Researcher: The surface this minibinder covers belongs to a bacterial phosphoesterase, and takes in exposed helices and the strands and loops beside them.

The target is MRIGIISDTHMPRRGNTLPQFVLEAFSNVDMILHAGDINDWSVLRELNELAPTTAIAGNTDSPAMADILGQKITLELDGFQVGLTHGHLGRGKTTPERALHTFPDADVIVFGHSHQPYNKDHNGQLLLNPGSATDPRGEPRPSVAILTLTDAGASAEIVYR

The starting binder is MNLDVDYSALSDAQAAETLASFAEAFLFYGGPADFVAEKGSSERVRRIAERDYKLLVLQYELFLAGVAEKRRREQ

Structure prediction before any mutation:
């Protein structure tokens, strides 16, 4: 299973449509996860045209959107427990720490918030932040990620513009 | 999905914004026929999508009940 991972799109402020590199990176994925700070529902509709999309809300999403989407979810995908959260809530001083504490039993933890790509194993848990597709801030380029689930395990790749 | 929201506590402006968000959410989650591009999606992905749509419907019913409760308290 190939899963497109995207976060912190901040649209329409950061643009009116998804960047072309996102469309290309997600051209052959089985589903998409959005880790929050979406802002406009049209982002989710565009992603849904590429593949089935699941999303949670971030700290800049409206209260109404956050109530509907929720702020965390656990999915069972190809025998893996995949946690999805933004990383702005809960215990921890850093974004990865907050994500880790939110999902102590997940095999993969997908998060956002920092706009910083992160792809590291933590005691058998894969911690994955795709960065921002539109607003890299201190990073040199925008990014997304591809999560791959196989019988050999879970792995991820950061895909830069 | 958050099923613990007290929709009876919303102001009229907040309720209007929430109603607009539900309209957008229904366009995103869709009905079963419009719901998910079936491009080799697994049965697991389809079940996630169906569950999310059912939860959205339930959440919308809670919203309508909360708005009705607020109106009763104000009359």

How do they meet?

Modeller: Every structure and binding outcome here is computed, not measured. The binder's first helix lies across target W41, L44, N48 and I68, its second reaches L75 to L77, and its N-terminal loop runs along D67 to L69. Each mutant is compared with the baseline, the best design so far.

Researcher: Binder R44, in the second helix, forms a salt bridge with target E76, hydrogen-bonds to its backbone and rests against L77. Rate R44S as a change to predicted binding.

Modeller: Neutral, most likely, so the baseline stays. Serine only grazes that region, while binder I48 gains contact with target M31 and L77. The salt bridge appears dispensable.

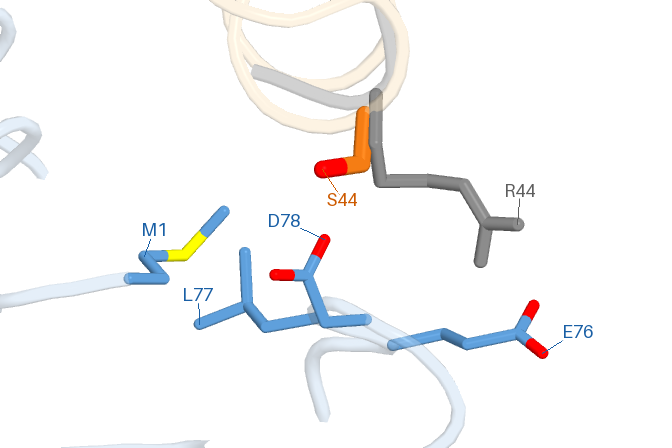
R44S beside target M1, E76, L77 and D78, with the old side chain gray, the new one orange and target residues blue. Only one of the repeated predictions is pictured each time, with dashes for its possible hydrogen bonds; some don't hold up in repeat predictions, and the text doesn't count them.

Researcher: Binder E24 and A25 both lie on target W41, with E24 also pairing with R45 and A25 touching I68. Binder L56 skims I68. Is predicted binding diminished in the E24D, A25R, L56Y mutant?

Modeller: Yes, greatly, and no reliable pose emerges. A bulky, charged arginine may not fit alanine's hydrophobic niche, though the other substitutions could contribute.

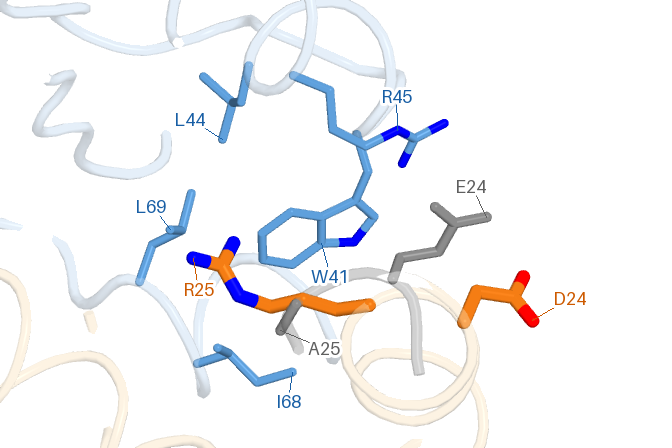
A25R and E24D laid onto the baseline pose, near target W41, L44, R45, I68 and L69.

Researcher: Binder A9 has no lasting contact, V45 sits on target P52, and D52 brushes T54. Do A9R, V45I and D52Q strengthen or weaken the modelled complex?

Modeller: They strengthen it, and this becomes the baseline. Binder I45 extends to target D30 and M31 as well as P52, Q52 hydrogen-bonds to T54, and R9 stays unengaged. The extra reach at 45 and 52 plausibly helps, but neither is tested alone.

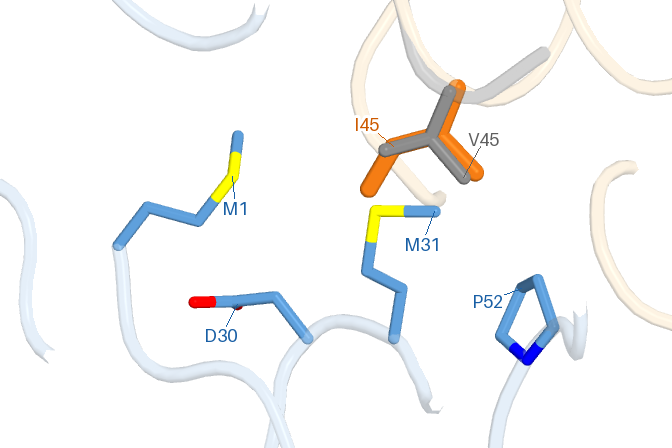
V45I with target M1, D30, M31 and P52.

Researcher: Binder N2 and Q59 both hydrogen-bond to the backbone of target D67, and binder T18 just reaches A64. With N2S, T18K and Q59M, is predicted binding stronger or weaker?

Modeller: Much weaker, with no dependable pose. Methionine cannot replace glutamine's side-chain hydrogen bond, and serine offers less packing than asparagine. Either might loosen the hold on target D67, but T18K cannot be excluded.

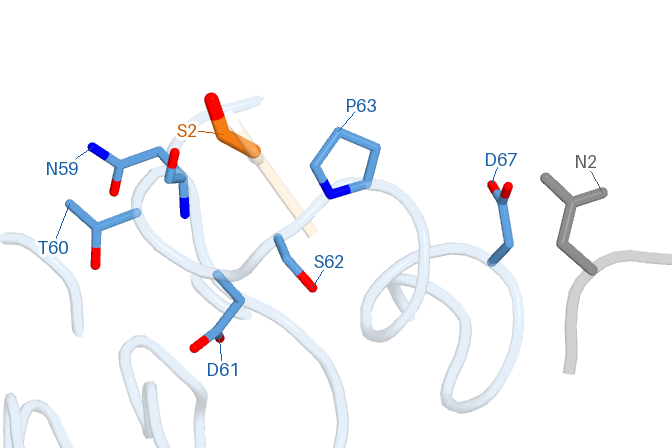
N2S laid onto the baseline pose, near target N59 to P63 and D67.

Researcher: Binder M1 touches target I68 and pairs backbones with L69. Binder F35 covers target L50, A51 and P52, while R44 now only skims E76 and L77. How do you rate M1S, F35Y and R44E?

Modeller: Beneficial to binding, by the prediction, and all are carried forward. Binder S1 makes backbone hydrogen bonds with target I68 and L69. The Y35 ring stays on target A51 and P52, and the residue gains a hydrogen bond to the L50 backbone. Binder E44 meets target L77 and bonds to the backbone of D78, despite their like charges. These backbone bonds may explain the gain, though the credit cannot be divided.

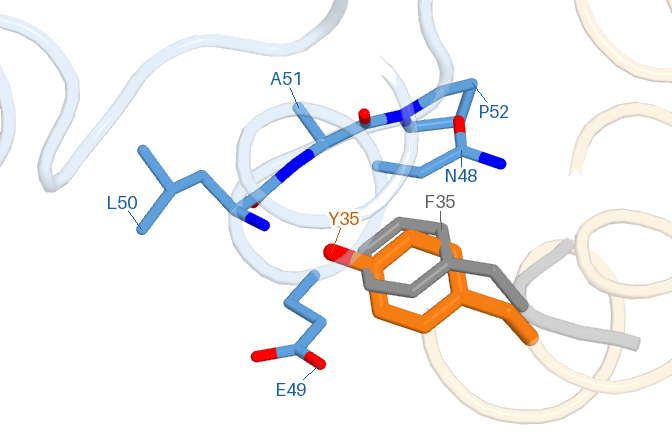
F35Y against target N48, E49, L50, A51 and P52.

Researcher: Binder P32, in the first helix, leans on target N48. Is modelled binding diminished by P32N?

Modeller: No, it is enhanced, giving a new baseline. Asparagine lies against target P52 and hydrogen-bonds to the T53 backbone, while binder L27 and Y35 settle onto target R45 and L50. This substitution comes alone, so the gain is its own. A compact polar side chain probably suits that exposed backbone, and losing proline may also relax the helix.

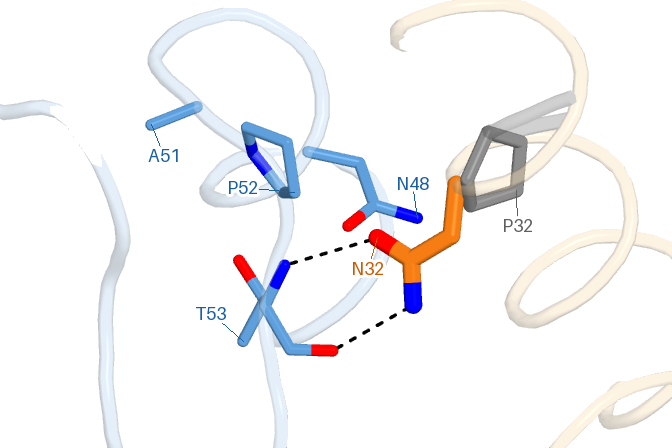
P32N with target N48, A51, P52 and T53.

Researcher: Binder F22 and A25 share target I68, A25 also touches W41, and E44 sits at L77 and D78. Do F22A, A25V and E44A strengthen or weaken the predicted complex?

Modeller: They weaken it sharply. Positions 22 and 25 both lose target I68, A44 makes only glancing contact, and the binder's N-terminus gives up its bonds to D67 and L69. Binder E17 gains target S62 and A64, so disturbed packing around I68 may have shifted the binder.

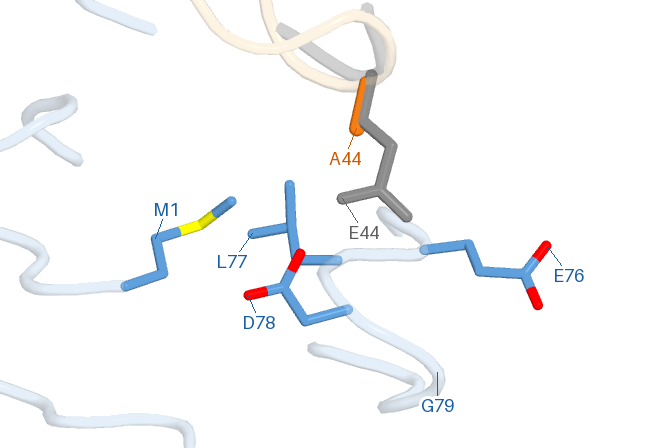
E44A near target M1 and E76 to G79.

Researcher: Binder L27 rests on target R45, Q59 bonds to the D67 backbone, and E61 has no regular partner. Should L27K, Q59N and E61R give stronger or weaker binding?

Modeller: Neither; the prediction is about equal, and the baseline stands. Binder K27 hardly reaches target R45, R61 remains free, and N59 preserves the D67 bond. A shorter amide seems adequate there.

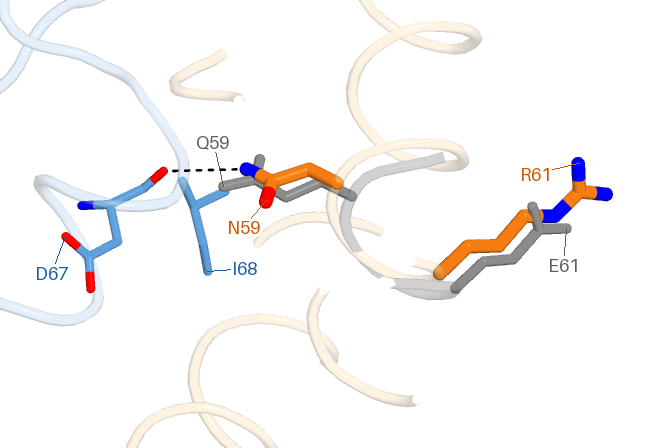
Q59N and E61R, with target D67 and I68.

Researcher: Binder E17 grazes target S62 and A64, S21 lies on A64, and N32 holds P52 and T53. Rate E17N, S21N and N32I.

Modeller: Most likely neutral for predicted binding, so they are not kept. Binder N17 stays peripheral, N21 adds a hydrogen bond to target W41, and I32 keeps P52 but loses the T53 bond. The gain may offset the loss, or the T53 bond may matter little.

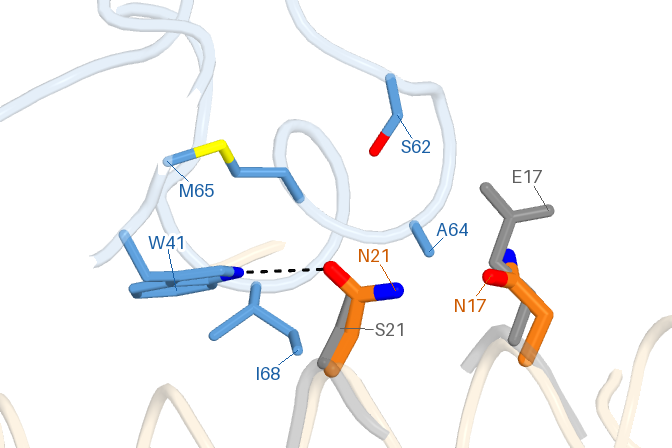
S21N and E17N near target W41, S62, A64, M65 and I68.

Researcher: Binder L19, in the first helix, makes no consistent target contact. Is predicted binding diminished with L19A?

Modeller: No, it is about the same, and the baseline stays. Alanine is equally out of contact, which probably explains it.

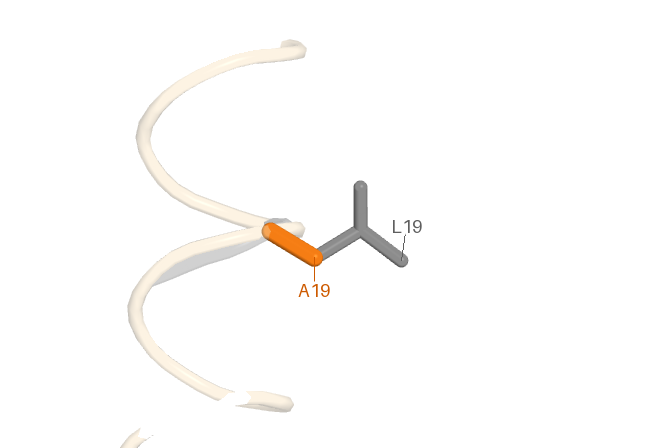
L19A, with no target residue close enough to draw.

Researcher: Binder S11 sits in a loop, also without a stable partner. Does S11T strengthen or weaken the modelled complex?

Modeller: It does neither and is not kept. Threonine's extra methyl group apparently finds nothing on the target.

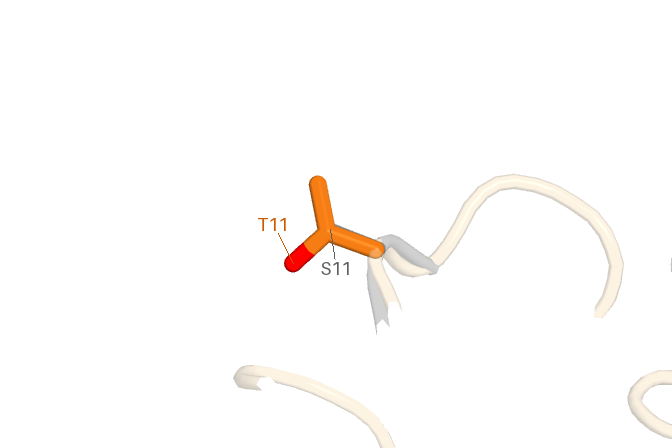
S11T, with no target residue within drawing range.

Researcher: Binder F22 contacts target I68, E24 contacts W41 and R45, and E44 contacts L77 and D78. For F22M, E24M and E44R, is expected binding stronger or weaker?

Modeller: About equal, leaving the baseline in place. Binder M22 still covers target I68, and M24 covers W41 without the salt bridge. Binder R44 is only loosely engaged, while S21 gains a bond to target W41. Long side chains at 22 and 24 seem able to preserve the packing, and the charges at 24 and 44 look negotiable.

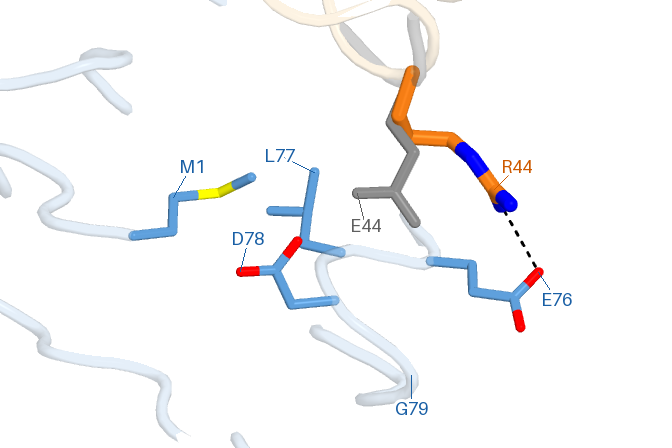
E44R near target M1, E76, L77, D78 and G79.

Researcher: Binder S21 meets target A64, while E24 and A25 lie on W41, reaching R45 and I68 respectively. Rate S21F, E24G and A25F.

Modeller: Very harmful to predicted binding. Binder F21 adds target M65, and F25 moves to L44, M65 and L69, but G24 nearly loses W41 and the N-terminal backbone pairing disappears. The rings may wedge the binder out of position. Every mutant enlarging A25 so far fares much worse, though always with other substitutions.

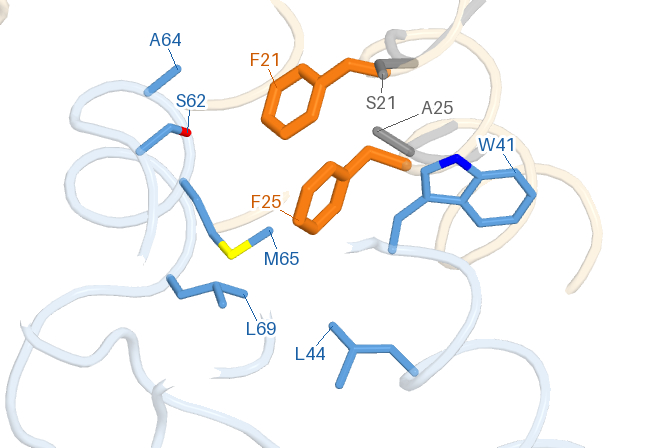
S21F and A25F, with the old binder laid onto the new pose, near target W41, L44, A64, M65 and L69.

Researcher: Binder F22 covers target I68, E44 bonds to D78 beside L77, and Q52 bonds to T54. Is modelled binding diminished with F22V, E44I and Q52N?

Modeller: Yes, diminished. Binder V22 scarcely reaches target I68, I44 keeps only L77, and N52 retains the T54 bond. Since methionine is tolerated at 22, valine may be too short, although the other substitutions could share the cost.

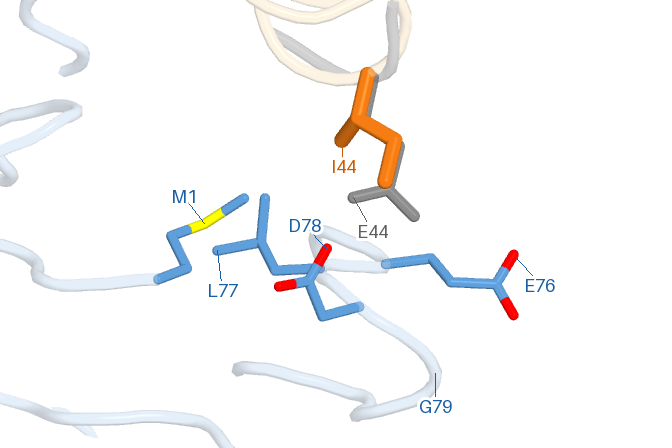
E44I beside target M1 and E76 to G79.

Researcher: Binder F28 nestles among target W41, L44, N48 and T53. Binder Y35 spans target L50 to P52, and I45 touches M1, D30, M31 and P52. Do F28W, Y35W and I45V strengthen or weaken the computed complex?

Modeller: They weaken it. Binder W28 trades target T53 for L69, which binder Y29 loses. Binder W35 bonds to the backbone of target N48 instead of L50, and V45 loses M1 and D30. Larger rings may displace their neighbours while valine leaves surface uncovered.

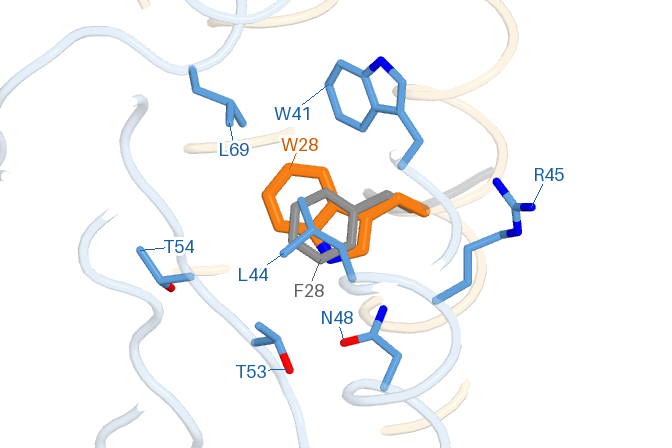
F28W among target W41, L44, R45, N48, T53, T54 and L69.

Researcher: Binder N32 lies on target P52 and bonds to the T53 backbone. With N32H alone, is predicted binding stronger or weaker?

Modeller: Weaker. Histidine keeps both interactions and adds target N48, although binder L27 loses target R45. The contacts do not clearly explain the drop, but the T53 bond is evidently not sufficient.

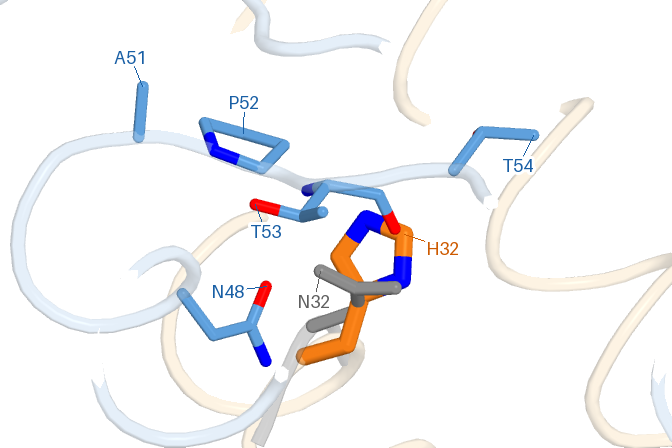
N32H with target N48, A51, P52, T53 and T54.

Researcher: Binder N32, E44 and Q52 hydrogen-bond to target T53, D78 and T54 respectively. Rate N32P, E44I and Q52D.

Modeller: Severely harmful to predicted binding, with no trustworthy pose. Restoring proline undoes a gain seen in isolation, and the other polar contacts may go too. Yet the starting binder docks with P32 and D52, so the combination probably matters.

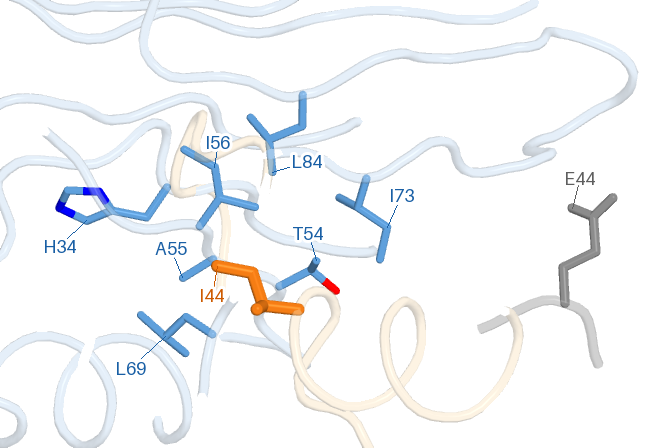
E44I laid onto the baseline pose, with target H34, T54, A55, I56, L69, I73 and L84.

Researcher: Binder K39, in the first helix, brushes target E49. Is expected binding diminished by K39R?

Modeller: No, it is essentially unchanged, and the baseline stays. Arginine keeps the charge and the same marginal contact, so it probably adds little.

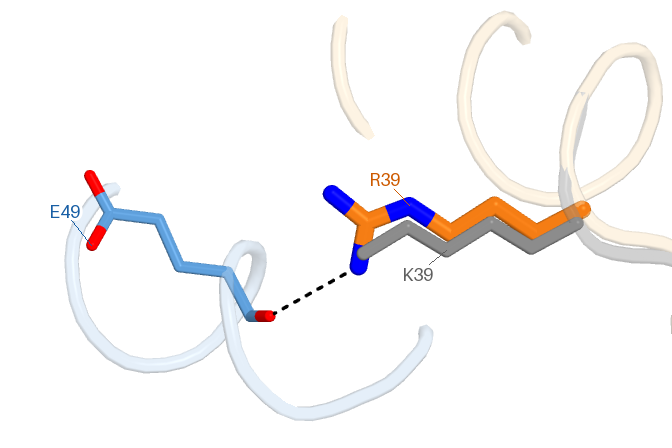
K39R beside target E49.

Researcher: Binder L27 rests on target R45, Q52 bonds to T54, and Q59 to the D67 backbone. Do L27D, Q52K and Q59E strengthen or weaken the predicted complex?

Modeller: They weaken it. Binder D27 gains a salt bridge with target R45, but K52 loses T54 and E59 puts a negative charge beside D67. The binder's N-terminus also rearranges, losing the S1 backbone bonds. Repulsion and lost hydrogen bonds plausibly outweigh the new ion pair.

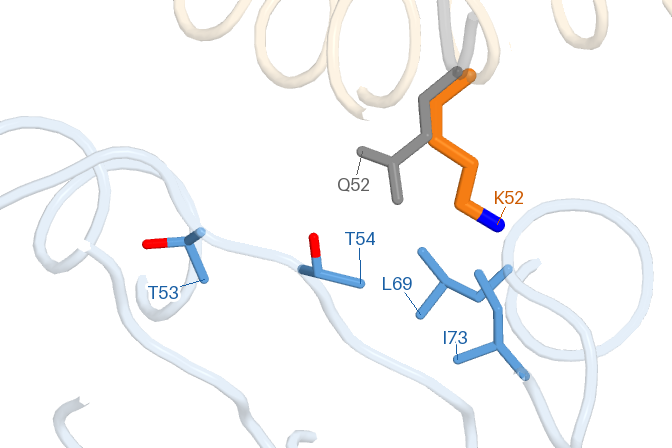
Q52K near target T53, T54, L69 and I73.

Researcher: Which design comes out best overall?

Modeller: The baseline carrying M1S, A9R, P32N, F35Y, R44E, V45I and D52Q. It is predicted to bind far better than the starting binder, with a confidently modelled interface.

Its sequence is SNLDVDYSRLSDAQAAETLASFAEAFLFYGGNADYVAEKGSSEEIRRIAERQYKLLVLQYELFLAGVAEKRRREQ

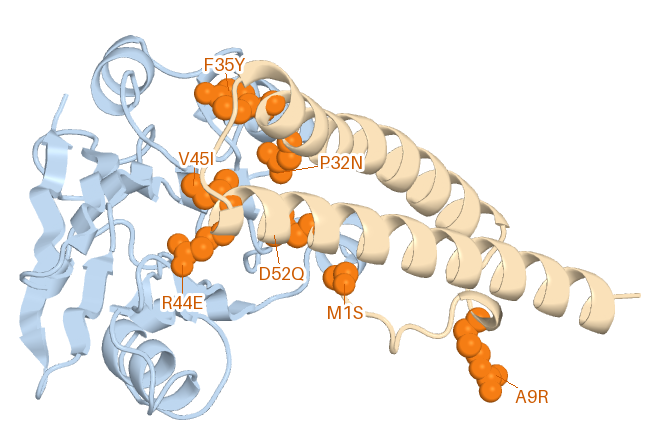
The final complex, with the target pale blue, the binder pale orange and side chains that differ from the start as orange spheres.

Researcher: What does this target want from a binder?

Modeller: The predictions favor a close hydrophobic fit over target W41, L44 and I68, with phenylalanine at binder 28, a small alanine at 25, and phenylalanine or methionine at 22. Around target P52, they favor tyrosine at binder 35, isoleucine at 45 and asparagine at 32. Polar contacts complete the interface: glutamine at binder 52 for target T54, an amide at 59 for the D67 backbone, and N-terminal backbone pairing along D67 to L69. The salt bridges from binder 24 and 44 appear optional.

They disfavor proline or histidine at binder 32, bulk at 25, short side chains at 22, tryptophans at 28 and 35, and an acid facing target D67. Only the preference at 32 rests on single substitutions; the rest is inferred from substitutions made together.